# A nanobody against a deaminase domain

The binder covers a helix and the neighbouring strands and loops of its target, a CMP/dCMP-type deaminase domain-containing protein from a Caulobacteraceae bacterium. The helix presents a mixture of acidic and hydrophobic side chains, while the strand after it offers a leucine and two lysines.

Target sequence: MRISFEEMAIKVADVVKDRSEDPYKKVGVCVLNKEGRILSVGYNGLLSKQQISNDFWEDRDERRKYIIHAETNALACITRYDEPYILASTLLPCANCAINICSHGIKHVYYTEEYHKDQLAYEIFDFYKVSLKKLNI

Starting nanobody (VHH): QVQLQESGGGLVQAGGSLRLSCAASGSTYRPLRMGWYRQAPGKQRELVAVINIFGAEYADSVKGRFTISRDNAKNTVYLQMDSLRPEDTAVYYCNAVYYSDGFEEYWGQGTQVTVSS

In silico complex, binder last:
């Protein structure tokens, strides 16, 4: 049976997350336009190819200061003129990423997992009239 | 299972005031937004006021006369209706929007407001 655009995008995001170097939580993102064409993918990580010690990866406070979220990486080279429409993430976007997603004109956000409920993220998507849906696939 | 319970409706003379209340229960999470709609006989249900954490919006027909407010600790929304007119006569419905695995909208049973001349 032919899968939907959102299911395709989640499957792509799931593959993409395995590029992440984060040993604790790997996140992948896929962005589509209205026609279902992939505009970008991203995973959480560092921009640099610099060698990173195990002490850095095991220090949660240091890691969180420098790790770029998958949504940020996926959206870094996209503008509203690319007409992004669907964003699929393997993890619920945080409130800061929700603002970034909304600013790009994305209308539909799908995710499969959440670390915890994020009431502010839900309120941001509702305020800007962006749909948010957990997929159980 | 979210449930919305309205109260405070009744009969009032034109120029009078009423305060509606709506208490939301049945969820451990607070609603993203709450509001009031009304439906007069033979008319479509229309927005009266809505409130979220960012503020309130009102229908043009009630601006300056009605005030929506929210007690987040009690998940309760209030509608203070001042300077009531016969055209405000309607069943008033409480509305709340929650998020679970998607946005979900819930409605109360309605409370009658009747404004006599």
């Amino acid at each position: 049976m032919r899968i939907s655009f959102e299911e395709m995008a989640i499957k792509v995001a799931d593959v993409v997350k395995d590029r992440s170097e984060d040993p604790y939580k790997k996140v992948g993102v896929c962005v589509l336009n209205k026609e279902g064409r992939i505009l970008s993918v991203g995973y959480n990580g560092l921009l640099s190819k610099q060698q990173i010690s195990n002490d850095f990866w095991e220090d949660r406070d240091e890691r969180r200061k420098y790790i770029i979220h998958a949504e940020t990486n996926a959206l870094a080279c996209i503008t509203r003129y690319d007409e992004p429409y669907i964003l699929a993430s393997t993890l619920l976007p945080c409130a800061n990423c929700a603002i970034n997603i909304c600013s790009h004109g994305i209308k539909h956000v799908y995710y499969t997992e959440e670390y915890h409920k994020d009431q502010l993220a839900y309120e941001i998507f509702d305020f800007y009239k962006v749909s948010l849906k957990k997929l159980n696939i | 299972q979210v449930q919305l319970q309205e109260s405070g409706g009744g009969l009032v003379q034109a120029g009078g005031s009423l305060r509606l209340s709506c208490a939301a229960s049945g969820s451990t999470y607070r609603p993203l937004r709450m509001g009031w709609y009304r439906q007069a006989p033979g008319k479509q249900r229309e927005l009266v006021a809505v409130i979220n954490i960012f503020g309130a919006e009102y229908a043009d027909s009630v601006k300056g006369r009605f005030t929506i407010s929210r007690d987040n600790a009690k998940n309760t929304v209030y509608l203070q209706m001042d300077s009531l007119r016969p055209e405000d006569t309607a069943v008033y419905y409480c509305n709340a929007v929650y998020y679970s695995d998607g946005f979900e909208e819930y409605w109360g049973q309605g409370t009658q407001v009747t404004v006599s001349s």

Numbering is sequential along each chain and follows no antibody scheme. The binder's CDR1 and CDR2 lie mainly against the target helix, from Gln119 to Phe127, and CDR3 reaches the target strand from Leu132 to Lys134.

All structures and binding outcomes here are computed predictions, with no measurement behind them. Each mutant is made from and compared with the reference, meaning the best design so far.

## Contacts of CDR1 and CDR3

The thing to know about L32H/D101W is that it greatly weakens the predicted interaction. In the reference, binder Leu32 rests on target Tyr122, Glu123 and Asp126, and binder Asp101 shares a backbone hydrogen bond with target Lys134. The mutant cannot be placed reliably on the target, and the loss cannot be assigned to either mutation alone.

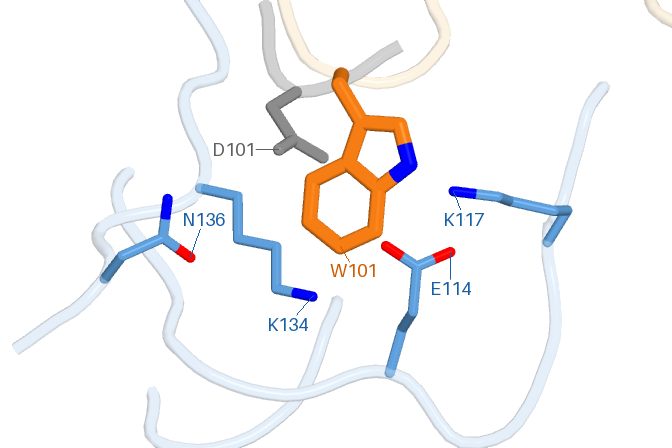
D101W overlaid on the reference pose near target Glu114, Lys117, Lys134 and Asn136, with the old side chain gray, the new one orange and target residues blue. In every panel, a dashed line is a polar contact in that particular model; the text follows the consensus of the predictions, so the two can differ.

The predicted consequence of Y29H is roughly preserved binding. Both tyrosine and histidine at binder position 29 lie against target Lys117, suggesting that either ring can serve. The reference keeps Tyr29.

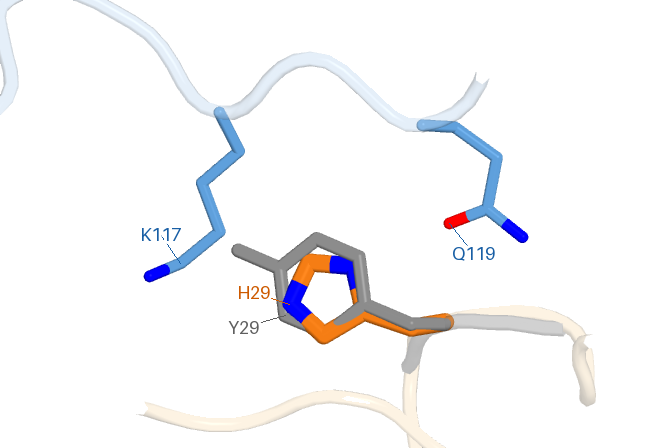
Y29H beside target Lys117 and Gln119.

Were the binder to take on F103G, the expected result would be a large loss of binding. Binder Phe103 spans helix and strand, touching target Phe125, Asp126, Ser131 and Leu132. Glycine gives no dependable pose, probably because it removes that packing and loosens the loop.

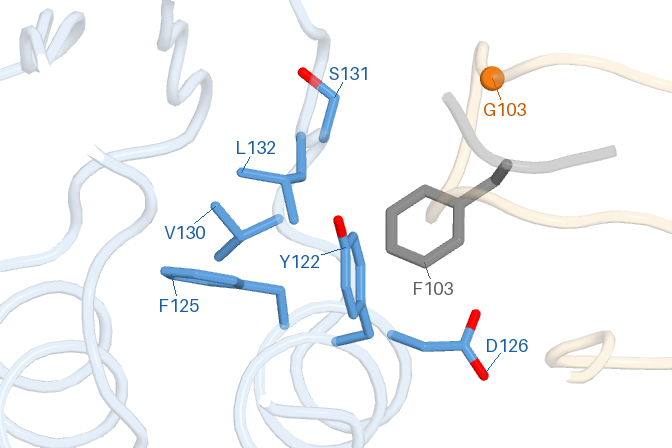
F103G among target Tyr122, Phe125, Asp126 and Leu132.

Following Y99E, computed affinity decreases sharply from the reference. Binder Tyr99 nestles against target Tyr111, Tyr122 and Leu132, hydrogen bonding to Tyr111 and the Leu132 backbone. With glutamate, the placement is uncertain. A charged carboxylate is likely a poor substitute for a ring among these aromatic and aliphatic neighbours.

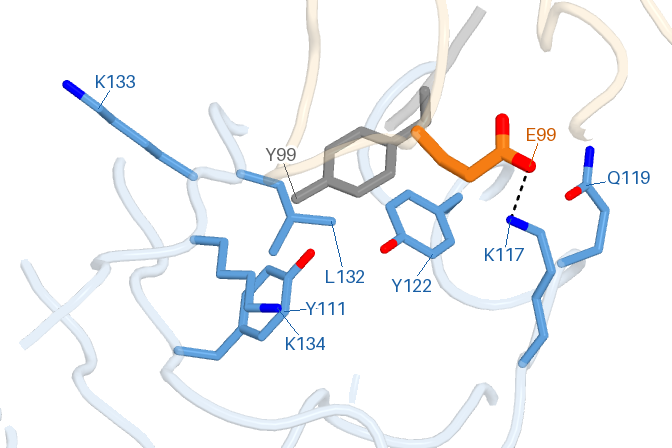
Y99E among target Tyr111, Tyr122 and Leu132.

In the event of L32V/D101E, affinity is predicted to increase. Binder Val32 keeps the helix contacts that leucine makes. Binder Asp101 sits near the like charge of target Glu114, whereas the longer Glu101 escapes that pairing, keeps the backbone bond to target Lys134, and adds a salt bridge to that lysine and a hydrogen bond to target Asn136. Binder Phe103 also gains contact with target Tyr122. The changes at position 101 offer a plausible explanation, although neither mutation is tested alone. Both enter the reference.

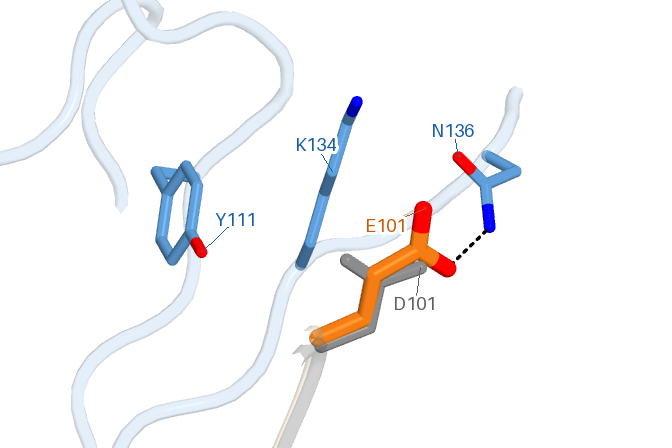
D101E with target Tyr111, Lys134 and Asn136.

## Around the target helix

Set against this reference, R30T falls far short in predicted binding. Binder Arg30 lies against target Gln119, hydrogen bonds to it through its own backbone, and forms a salt bridge with target Glu123. The mutant has no reliable pose. Threonine cannot supply the salt bridge, which may matter in this sequence context.

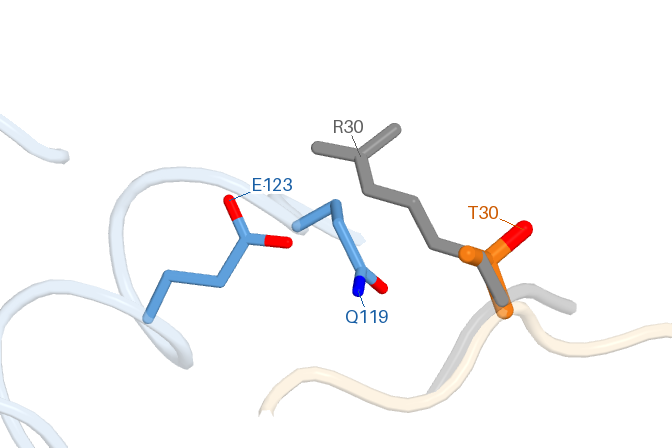
R30T overlaid on the reference pose, with target Gln119 and Glu123.

What to know about R30Y/Y99S is that it severely weakens the modelled interaction. The binder gives up both the charge facing target Glu123 and the ring lying on target Tyr111, Tyr122 and Leu132. No convincing complex emerges, and either loss could be responsible.

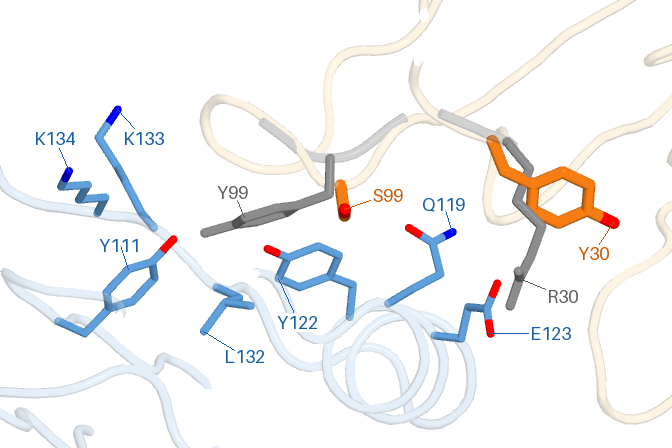
R30Y/Y99S overlaid on the reference pose, with target Tyr111, Gln119, Tyr122, Glu123 and Leu132.

The computed consequence of P31K/F54K is much weaker binding. Binder Pro31 only grazes target Gln119 and Glu123, while binder Phe54 covers target Glu123, Ile124 and Phe127. Despite the nearby acids, the two lysines leave the pose unresolved. Losing proline's rigidity, phenylalanine's hydrophobic surface or both could explain this.

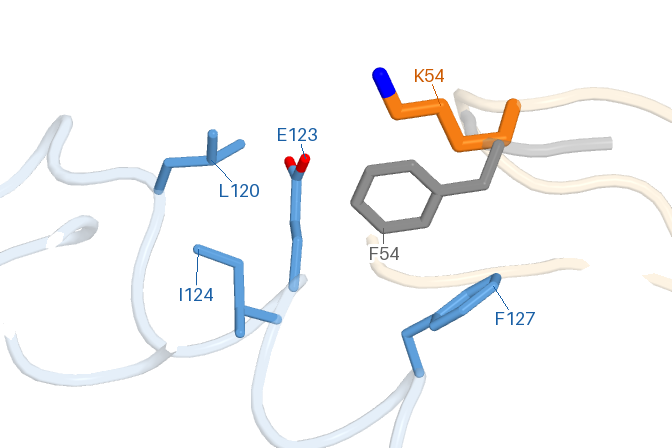
F54K facing target Leu120, Glu123, Ile124 and Phe127.

Were the binder to adopt V32T/V97H, a large loss of binding would be expected. Binder Val32 sits on target Tyr122, Glu123 and Asp126, and binder Val97 makes only glancing contact with that aspartate. The mutant finds no trustworthy placement. Both mutations add polarity, which may be costly where the helix shuts out water, but their effects are not separated.

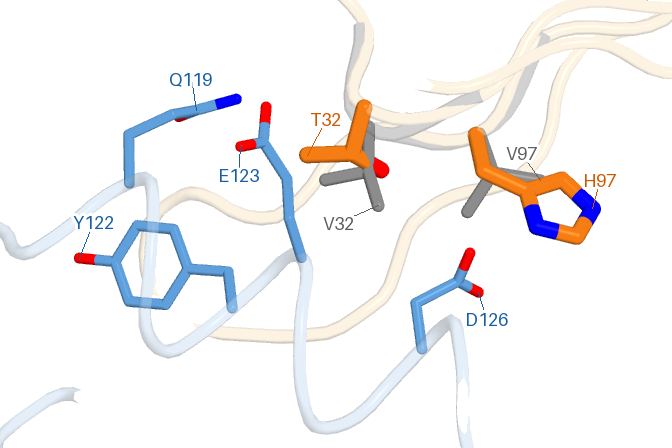
V32T/V97H overlaid on the reference pose, with target Gln119, Tyr122, Glu123 and Asp126.

## CDR3 along the target strand

Following G102I, predicted affinity increases over the reference. Binder Gly102 hardly reaches target Leu132, whereas isoleucine leans on target Lys133, plausibly against the hydrocarbon part of the lysine. Binder Glu101 loses its salt bridge to target Lys134, so that pairing appears dispensable here. G102I is carried forward.

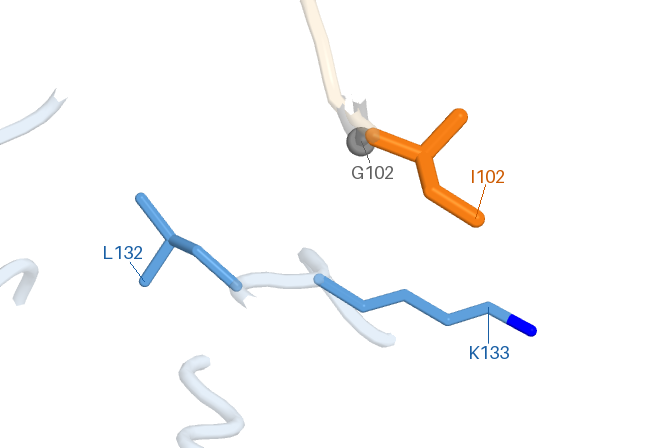
G102I beside target Leu132 and Lys133.

## Charged and hydrophobic patches across the site

In the event of R33K, affinity is expected to fall steeply. Binder Arg33 lies against target Asp126 and forms a salt bridge with it. Lysine keeps the charge but yields no reliable pose, suggesting that arginine's reach or its flat, hydrogen-bonding guanidinium group matters.

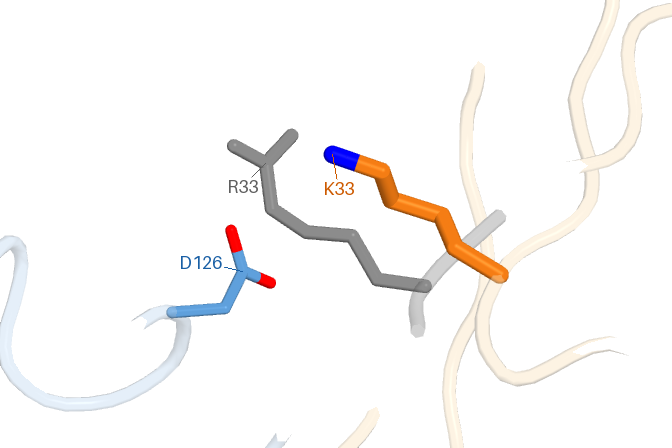
R33K opposite target Asp126.

Set against the reference, R30T/I53G comes out ahead in predicted binding. Binder Thr30 keeps the packing and backbone bond with target Gln119 but gives up the salt bridge to target Glu123. Binder Ile53 presses on that glutamate, while Gly53 scarcely meets it. Meanwhile, binder Pro31 gains a backbone hydrogen bond to target Gln119, and binder Phe54 reaches target Leu120.

Removing bulk at position 53 may let the loops settle closer to the helix. R30T alone does badly in the earlier reference, which also lacks G102I, so its effect seems to depend on context. Both mutations join the reference.

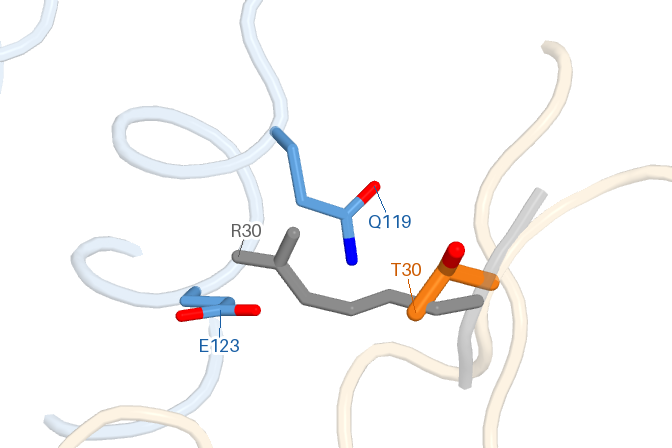
R30T with target Gln119 and Glu123.

The thing to know about G53L/E101R is that it greatly weakens predicted binding. Binder Leu53 restores packing on target Glu123, while the bond from binder Pro31 to target Gln119 and the contact of binder Phe54 with target Leu120 disappear. Binder Arg101 retains glutamate's contacts with target Lys134 and Asn136. This fits the idea that bulk at position 53 holds the loops away, though a positive charge near the target's lysines could also contribute.

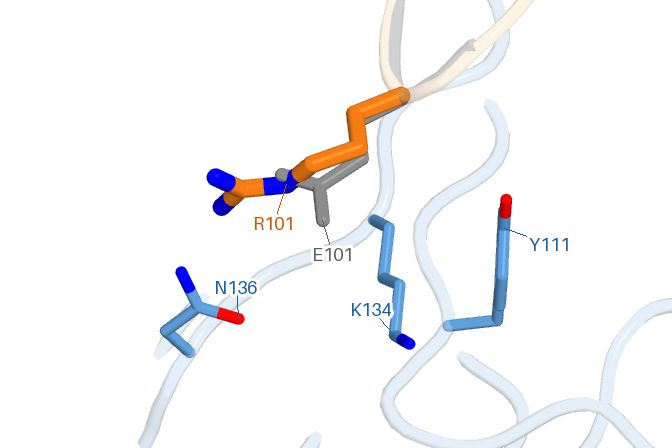
E101R with target Tyr111, Lys134 and Asn136.

The modelled consequence of F54R is far weaker binding. Binder Phe54 spreads over target Leu120, Glu123, Ile124 and Phe127, but arginine makes no lasting contact. As with the lysine-bearing mutant, a charge seems unsuited to this largely hydrophobic patch.

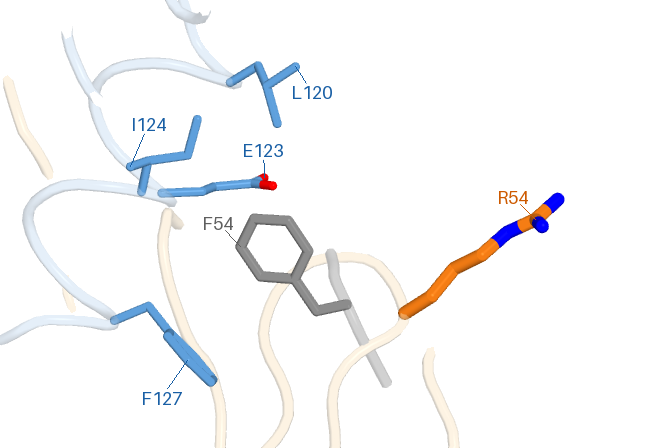
F54R facing target Leu120, Glu123, Ile124 and Phe127.

Were the binder to take on R33H/F54I, the predicted result would be a large loss of binding. Histidine is shorter than binder Arg33 and mostly neutral, making a salt bridge to target Asp126 unlikely. Isoleucine is hydrophobic but lacks the broad ring of binder Phe54. The pose is uncertain, and this pair cannot show whether isoleucine alone would be tolerated.

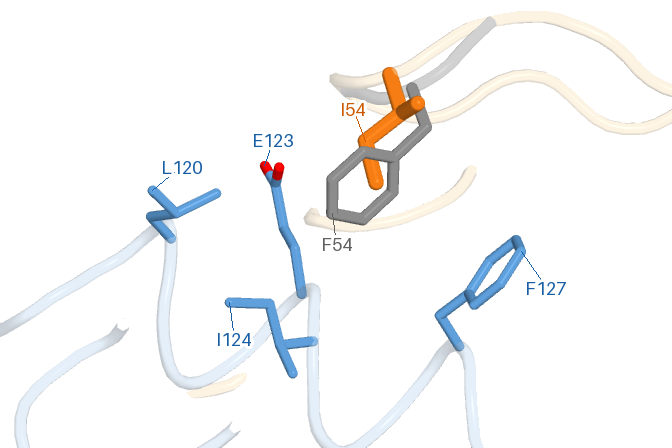
F54I overlaid on the reference pose, with target Leu120, Glu123, Ile124 and Phe127.

## The whole interface

The best design carries R30T/L32V/I53G/D101E/G102I. Its predicted binding is far better than that of the starting nanobody, with moderate confidence in the modelled interface.

Final sequence: QVQLQESGGGLVQAGGSLRLSCAASGSTYTPVRMGWYRQAPGKQRELVAVINGFGAEYADSVKGRFTISRDNAKNTVYLQMDSLRPEDTAVYYCNAVYYSEIFEEYWGQGTQVTVSS

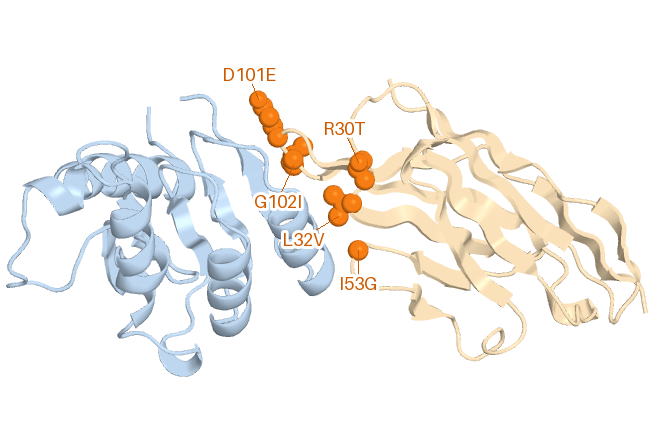
The final complex, with the target pale blue, the binder pale orange and side chains that differ from the start as orange spheres.

The predictions favor three aromatic anchors on the binder: Phe54 on the helix's hydrophobic patch, Tyr99 beside target Tyr111, and Phe103 between helix and strand. They also favor binder Arg33 opposite target Asp126, and a hydrophobic side chain such as binder Ile102 against target Lys133.

From paired mutations, and so less certainly, they favor a small nonpolar residue at binder position 32, glutamate at 101, and glycine at 53 alongside threonine at 30. Binder position 29 accepts tyrosine or histidine. The predictions argue against charging or stripping the aromatic anchors, replacing Arg33 even with lysine, and removing Arg30 while position 53 remains bulky.